# Mutating a nanobody against an AtuA-like protein

Our target is a bacterial AtuA-like ferredoxin-fold domain-containing protein.

Target sequence: MKLREIAHSRTGDKGNISNVSLIVFNEEDYRLIEEKVTTKVVKEWFKDIVHGEVKRYELPKLGALNFVMDKALGGGVTRSLALDKHGKSLSAALLEMEI

Starting nanobody, numbered sequentially along the chain: EVQLVESGGGVVQPGGSLRLSCAASGFTISENLMYWYRQAAGIERELIASIFDNGRTRYADSVKGRFTISRDNSENTMYLQMNSLRAEDTGLYYCVKYDFDAIGTGDGLLVWGQGTLVTVSS

Every structure and outcome here is a model's prediction, and none comes from an experiment.

## R56I

We begin in the nanobody's CDR2, where R56 rests against target F25, and change it to isoleucine. The design is predicted to bind about as tightly as its parent, the best design so far. I56 still meets F25, suggesting that this contact needs no charge. We keep the starting nanobody.

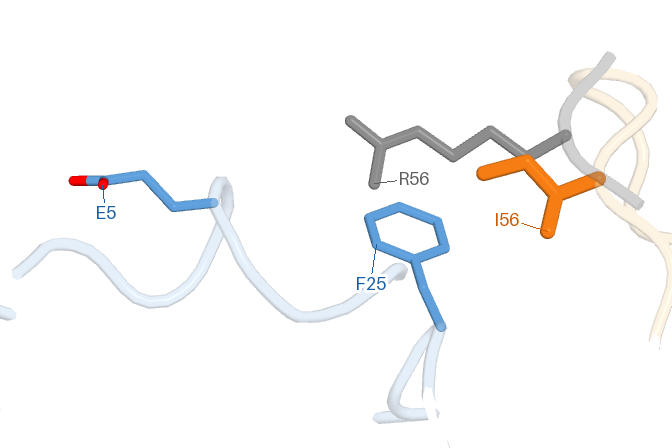
R56I near target E5 and F25, with the old side chain gray, the new one orange and target residues blue. Dashes in these pictures mark polar contacts in a single prediction; the text counts only contacts that most of the models share.

## A102G/I103L

In CDR3, A102 grazes target N19, while I103 lies against target K14, I17 and N19. With glycine and leucine there, predicted binding is weaker. L103 keeps K14 and I17 but loses N19. Either leucine's different branching or glycine's flexibility could be responsible.

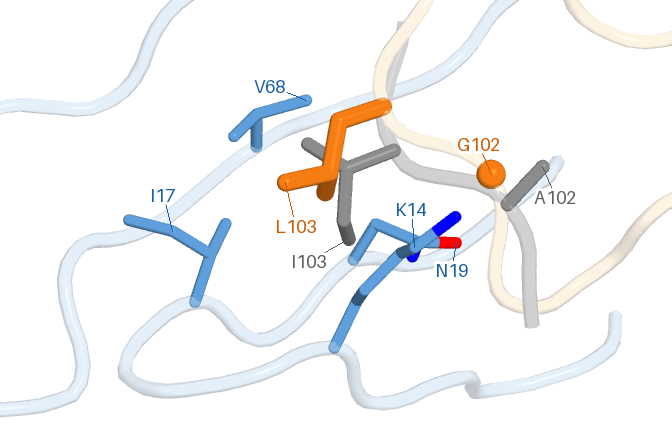
A102G/I103L with target K14, I17, N19 and V68.

## T105F

Further along CDR3, T105 touches target Y57. What does phenylalanine do here? By the score, very little. F105 also meets Y57, while binder Y98 loses its hydrogen bond to target S21. The larger ring seems to offer no net advantage, so threonine stays.

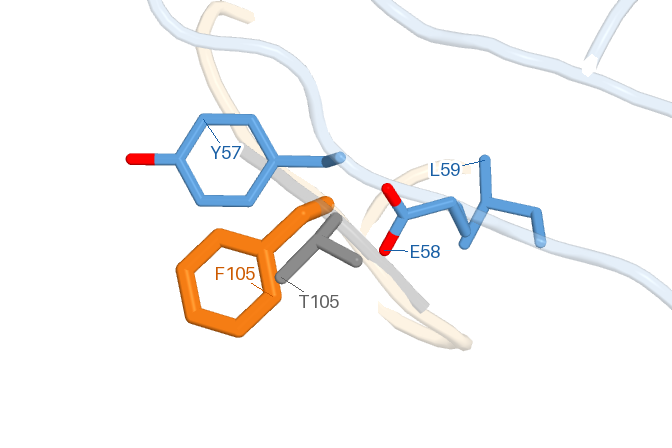
T105F beside target Y57, E58 and L59.

## L33A/G104L

L33 in CDR1 contacts target H8 and I23, and the backbone of G104 in CDR3 hydrogen-bonds to target N66. Shrinking the first and enlarging the second gives a design that is inferior by the score. It cannot be placed reliably on the target. Alanine may leave a gap, or leucine may restrict the loop.

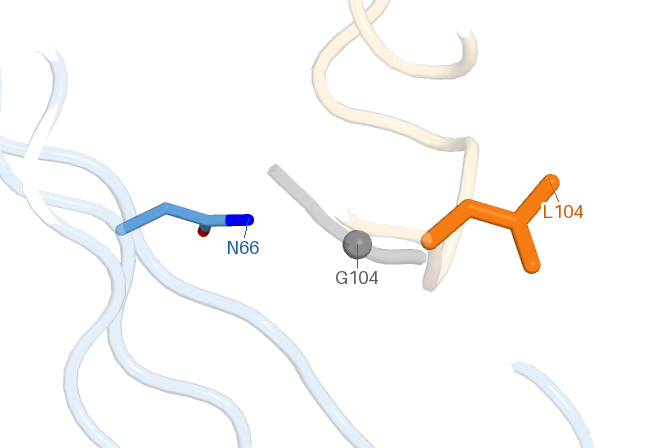
G104L near target N66.

## F52N/L109V

F52 in CDR2 sits against target H8, I23 and F25, and L109 in CDR3 against target L59. With asparagine and valine in their places, the nanobody is predicted to bind more weakly. Its position is uncertain, but both mutations remove nonpolar surface, a plausible cost on this partly hydrophobic face.

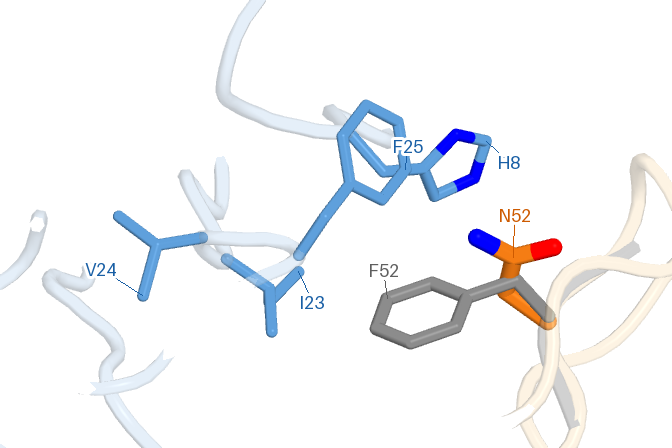
F52N, overlaid on the parent's pose, with target H8, I23, V24 and F25.

## F100H

Next, histidine replaces F100 in CDR3, whose ring leans on target R10 and whose backbone hydrogen-bonds to target N19. By the score, this design is inferior. Histidine may be a poorer partner for arginine, though we have no dependable structure to explain the loss.

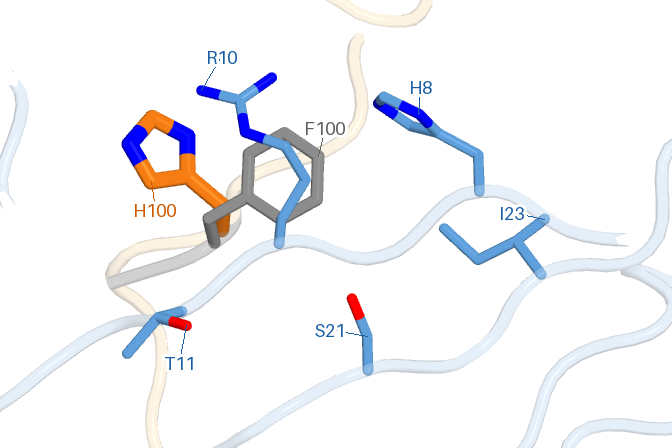
F100H among target H8, R10, T11, S21 and I23.

## F52V/D53I

Back in CDR2, F52 covers target H8, I23 and F25, while D53 hydrogen-bonds to H8 and forms a salt bridge with target R10. Substituting valine and isoleucine weakens predicted binding. The new contacts are unresolved. Losing the aromatic ring may matter, but we cannot separate the two mutations.

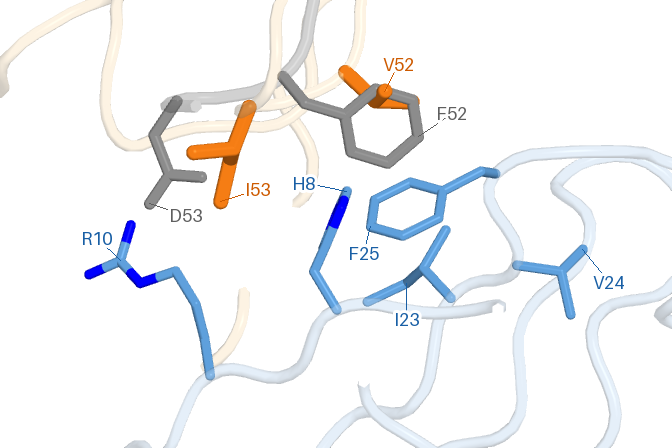
F52V/D53I with target H8, R10, I23, V24 and F25.

## F52P/I103V

Now proline replaces F52 at that same patch, and valine shortens I103, which touches target K14, I17 and N19. This design is predicted to bind far more weakly. No trustworthy arrangement emerges. Proline removes the aromatic ring and might distort CDR2, while valine could loosen CDR3's hold.

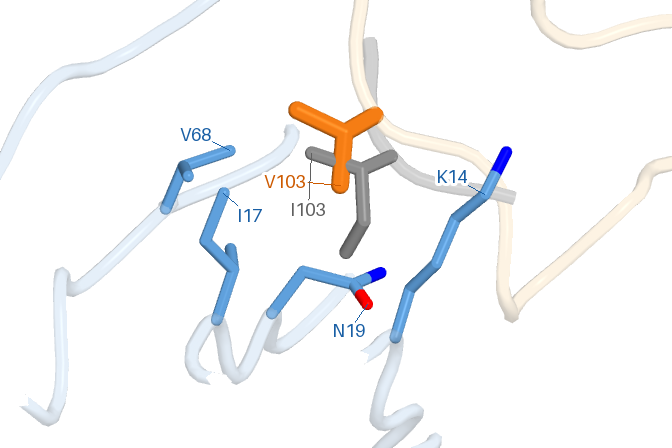
I103V near target K14, I17, N19 and V68.

## Y98I/T105K

In CDR3, Y98 hydrogen-bonds to target S21 and presses against both it and target L62, while T105 meets target Y57. Isoleucine and lysine leave the design roughly level with the parent by the score. I98 retains L62, and K105 only brushes target L59. Binder F100 trades target R10 for L59 and N66, so the loop may compensate by rearranging. Neither mutation is kept.

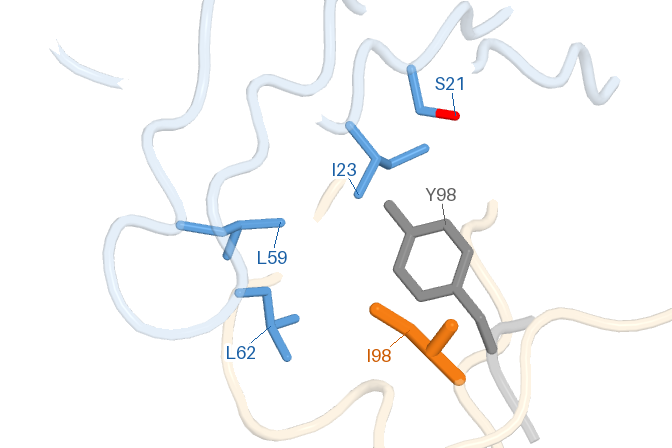
Y98I with target S21, I23, L59 and L62.

## F52V/L110M

Valine again replaces F52 over target H8, I23 and F25, this time with methionine at CDR3's L110, which skims target L62. The result is inferior by the score, and its placement is unreliable. Every design lacking F52 has fallen behind, which implicates the ring, although each carries a second mutation.

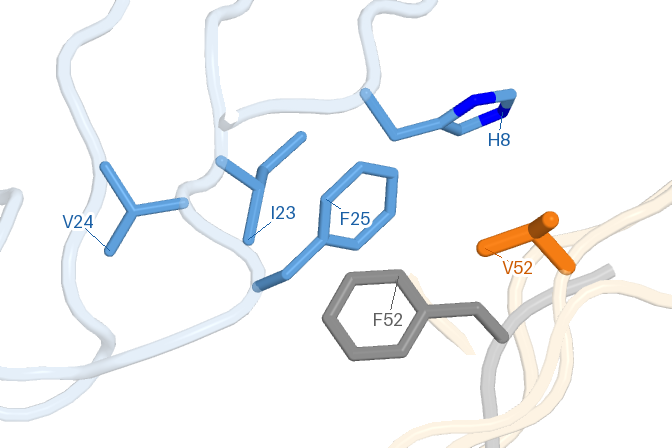
F52V beside target H8, I23, V24 and F25.

## D53Q/Y98W

D53, the partner of target H8 and R10, becomes glutamine, and Y98, against target S21 and L62, becomes tryptophan. The design is predicted to bind more weakly. Q53 hydrogen-bonds to H8 and R10 without the salt bridge. W98 spreads onto target I23, L59 and A64 but loses the S21 hydrogen bond. Broader contact need not mean better fit: either larger side chain may crowd its site.

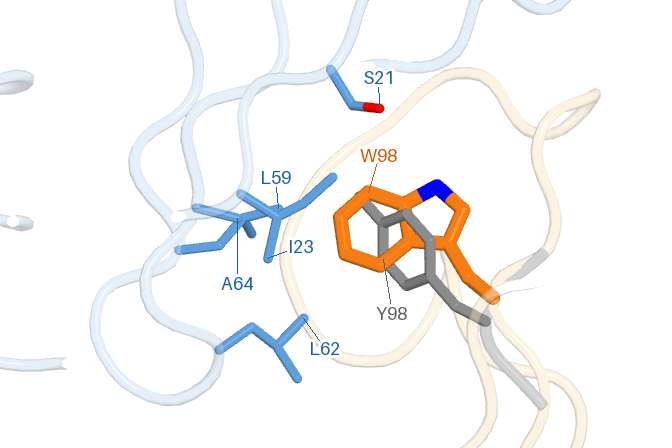
Y98W among target S21, I23, L59, L62 and A64.

## N32E/F100Q

Both positions face target R10, N32 lightly from CDR1 and F100 with its ring. With glutamate and glutamine, predicted binding is essentially unchanged. E32 forms a salt bridge with R10, and Q100 lies along target R10 and T11, keeping the backbone bond to target N19. The new charge pair may offset the missing ring. Our parent is still the starting nanobody.

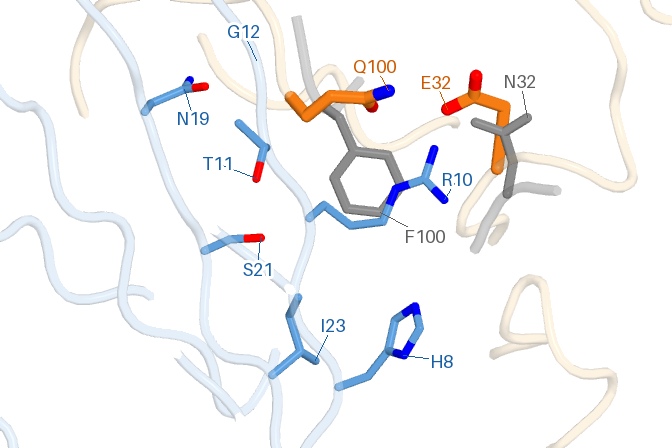
N32E/F100Q with target H8, R10, T11, G12, N19, S21 and I23.

## E31D/D53P

E31 in CDR1 makes a backbone hydrogen bond to target R10, and D53 engages target H8 and R10. With aspartate at 31 and proline at 53, the design is predicted to bind far more tightly and becomes the parent.

D31 keeps the backbone bond, while P53 settles against H8, giving up the hydrogen bond and salt bridge. CDR3 changes too: D101 hydrogen-bonds to the backbone of target D13, and A102 takes over from G104 in bonding to target N66. Proline may hold CDR2 in a favorable shape, but neither mutation is tested alone.

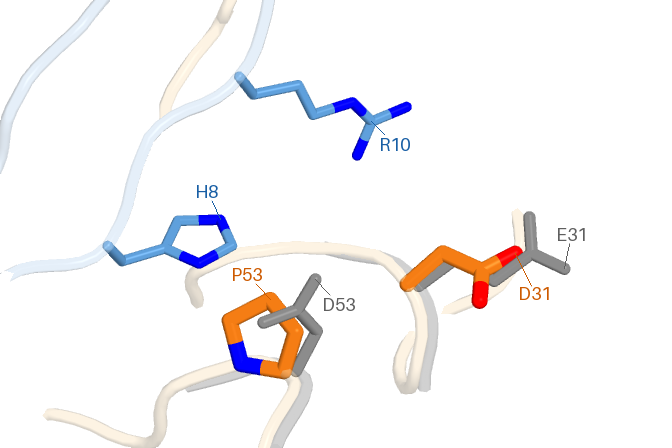
E31D/D53P beside target H8 and R10.

## A102L

In this new parent, the backbone of A102 bonds to target N66. Leucine here is inferior by the score. L102 only grazes target N19, the N66 bond returns to binder G104, and binder D101 releases target D13. The extra bulk seems to undo the new CDR3 arrangement.

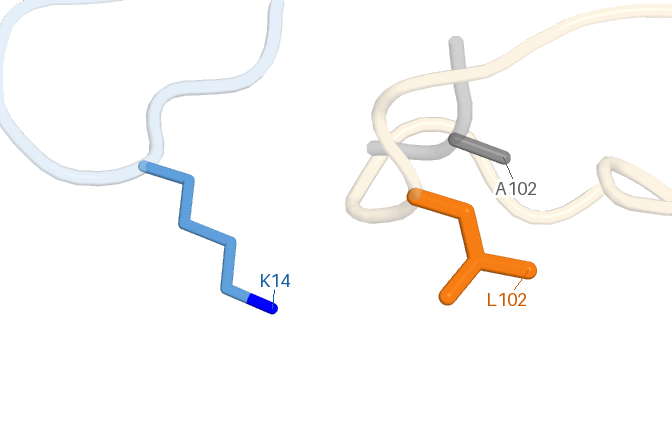
A102L near target K14.

## R58Y

R58 in CDR2 lies against target N26. When it becomes tyrosine, the nanobody is predicted to bind more weakly. Y58 contacts and hydrogen-bonds to target E27, but the bonds from binder D101 and A102 to target D13 and N66 disappear. Those distant losses may outweigh the local gain.

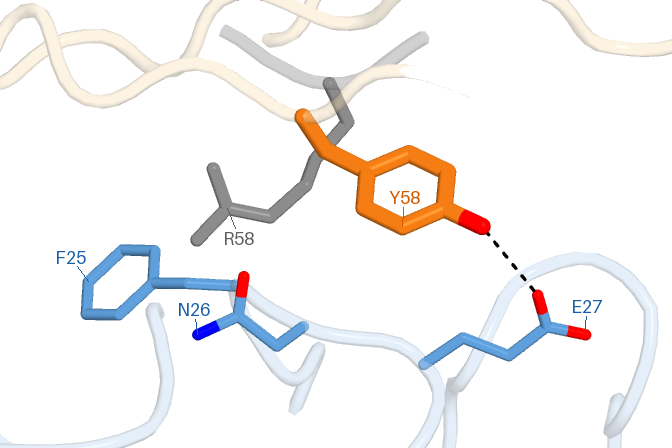
R58Y with target F25, N26 and E27.

## R58L

What about leucine in place of R58, beside target N26? By the score, it is far inferior. L58 contacts target F25 instead, and binder A102 again loses its bond to target N66. Both replacements remove a positive charge near target E27, so arginine may suit this acidic neighborhood.

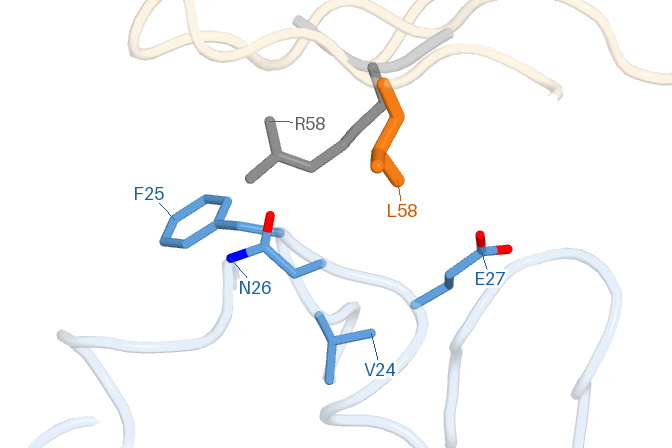
R58L with target V24, F25, N26 and E27.

## G106E

G106 in CDR3 makes only glancing contact with target L59. With glutamate there, the design is predicted to bind more tightly, and we keep the mutation. E106 hardly reaches L59 either, so the contacts do not explain the gain. Replacing glycine might reduce the loop's flexibility.

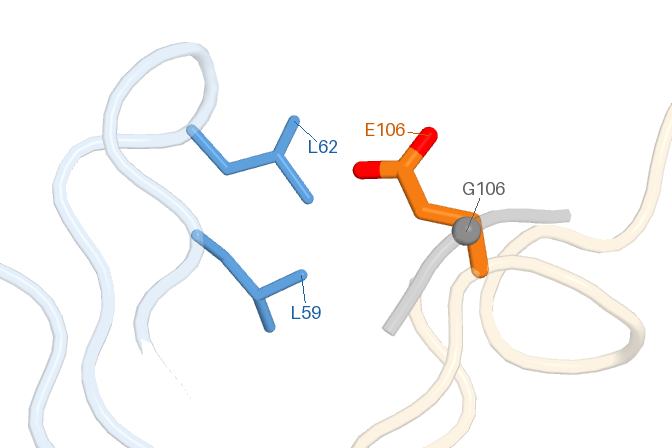
G106E near target L59 and L62.

## What this target asks of a binder

The best design overall is E31D/D53P/G106E, predicted to bind far more tightly than the starting nanobody, with a confidently modelled interface.

Final sequence: EVQLVESGGGVVQPGGSLRLSCAASGFTISDNLMYWYRQAAGIERELIASIFPNGRTRYADSVKGRFTISRDNSENTMYLQMNSLRAEDTGLYYCVKYDFDAIGTEDGLLVWGQGTLVTVSS

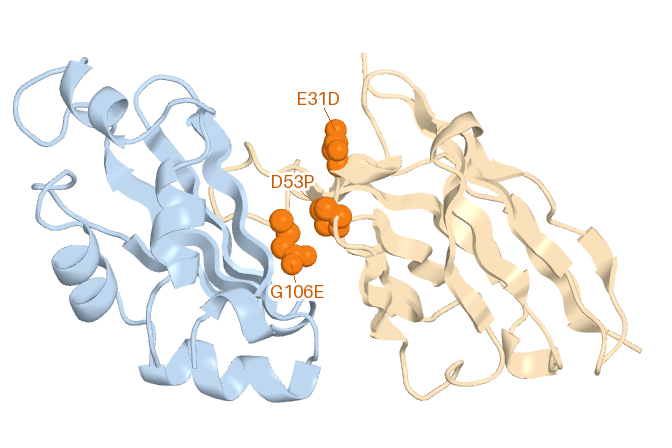
The whole final complex, with the target pale blue, the binder pale orange and the E31D/D53P/G106E side chains as orange spheres.

The predictions favor hydrophobic cover for two target patches. Around target H8, I23 and F25, the binder places aromatic F52, supported by L33, P53, N54 and R56. Around target L59 and L62, it places L109, Y35 and Y98, and that last tyrosine now also touches target I23 and hydrogen-bonds to target N66. Binder F100 lies against target H8 and R10, and branched I103 against target K14, N19 and V68.

Polar contacts complete the interface: binder D31 makes a backbone bond to target R10, binder D101 bonds to the backbone of target D13, and framework E44 pairs with target K61. A salt bridge to R10 appears dispensable.

So the predictions favor D31 together with P53, arginine at 58, a small residue at 102 and glutamate at 106, with some freedom at 56 and 105. They disfavor tyrosine or leucine at 58, histidine at 100 and bulk at 102, as well as every tested pair of mutations that removes the aromatic ring at 52.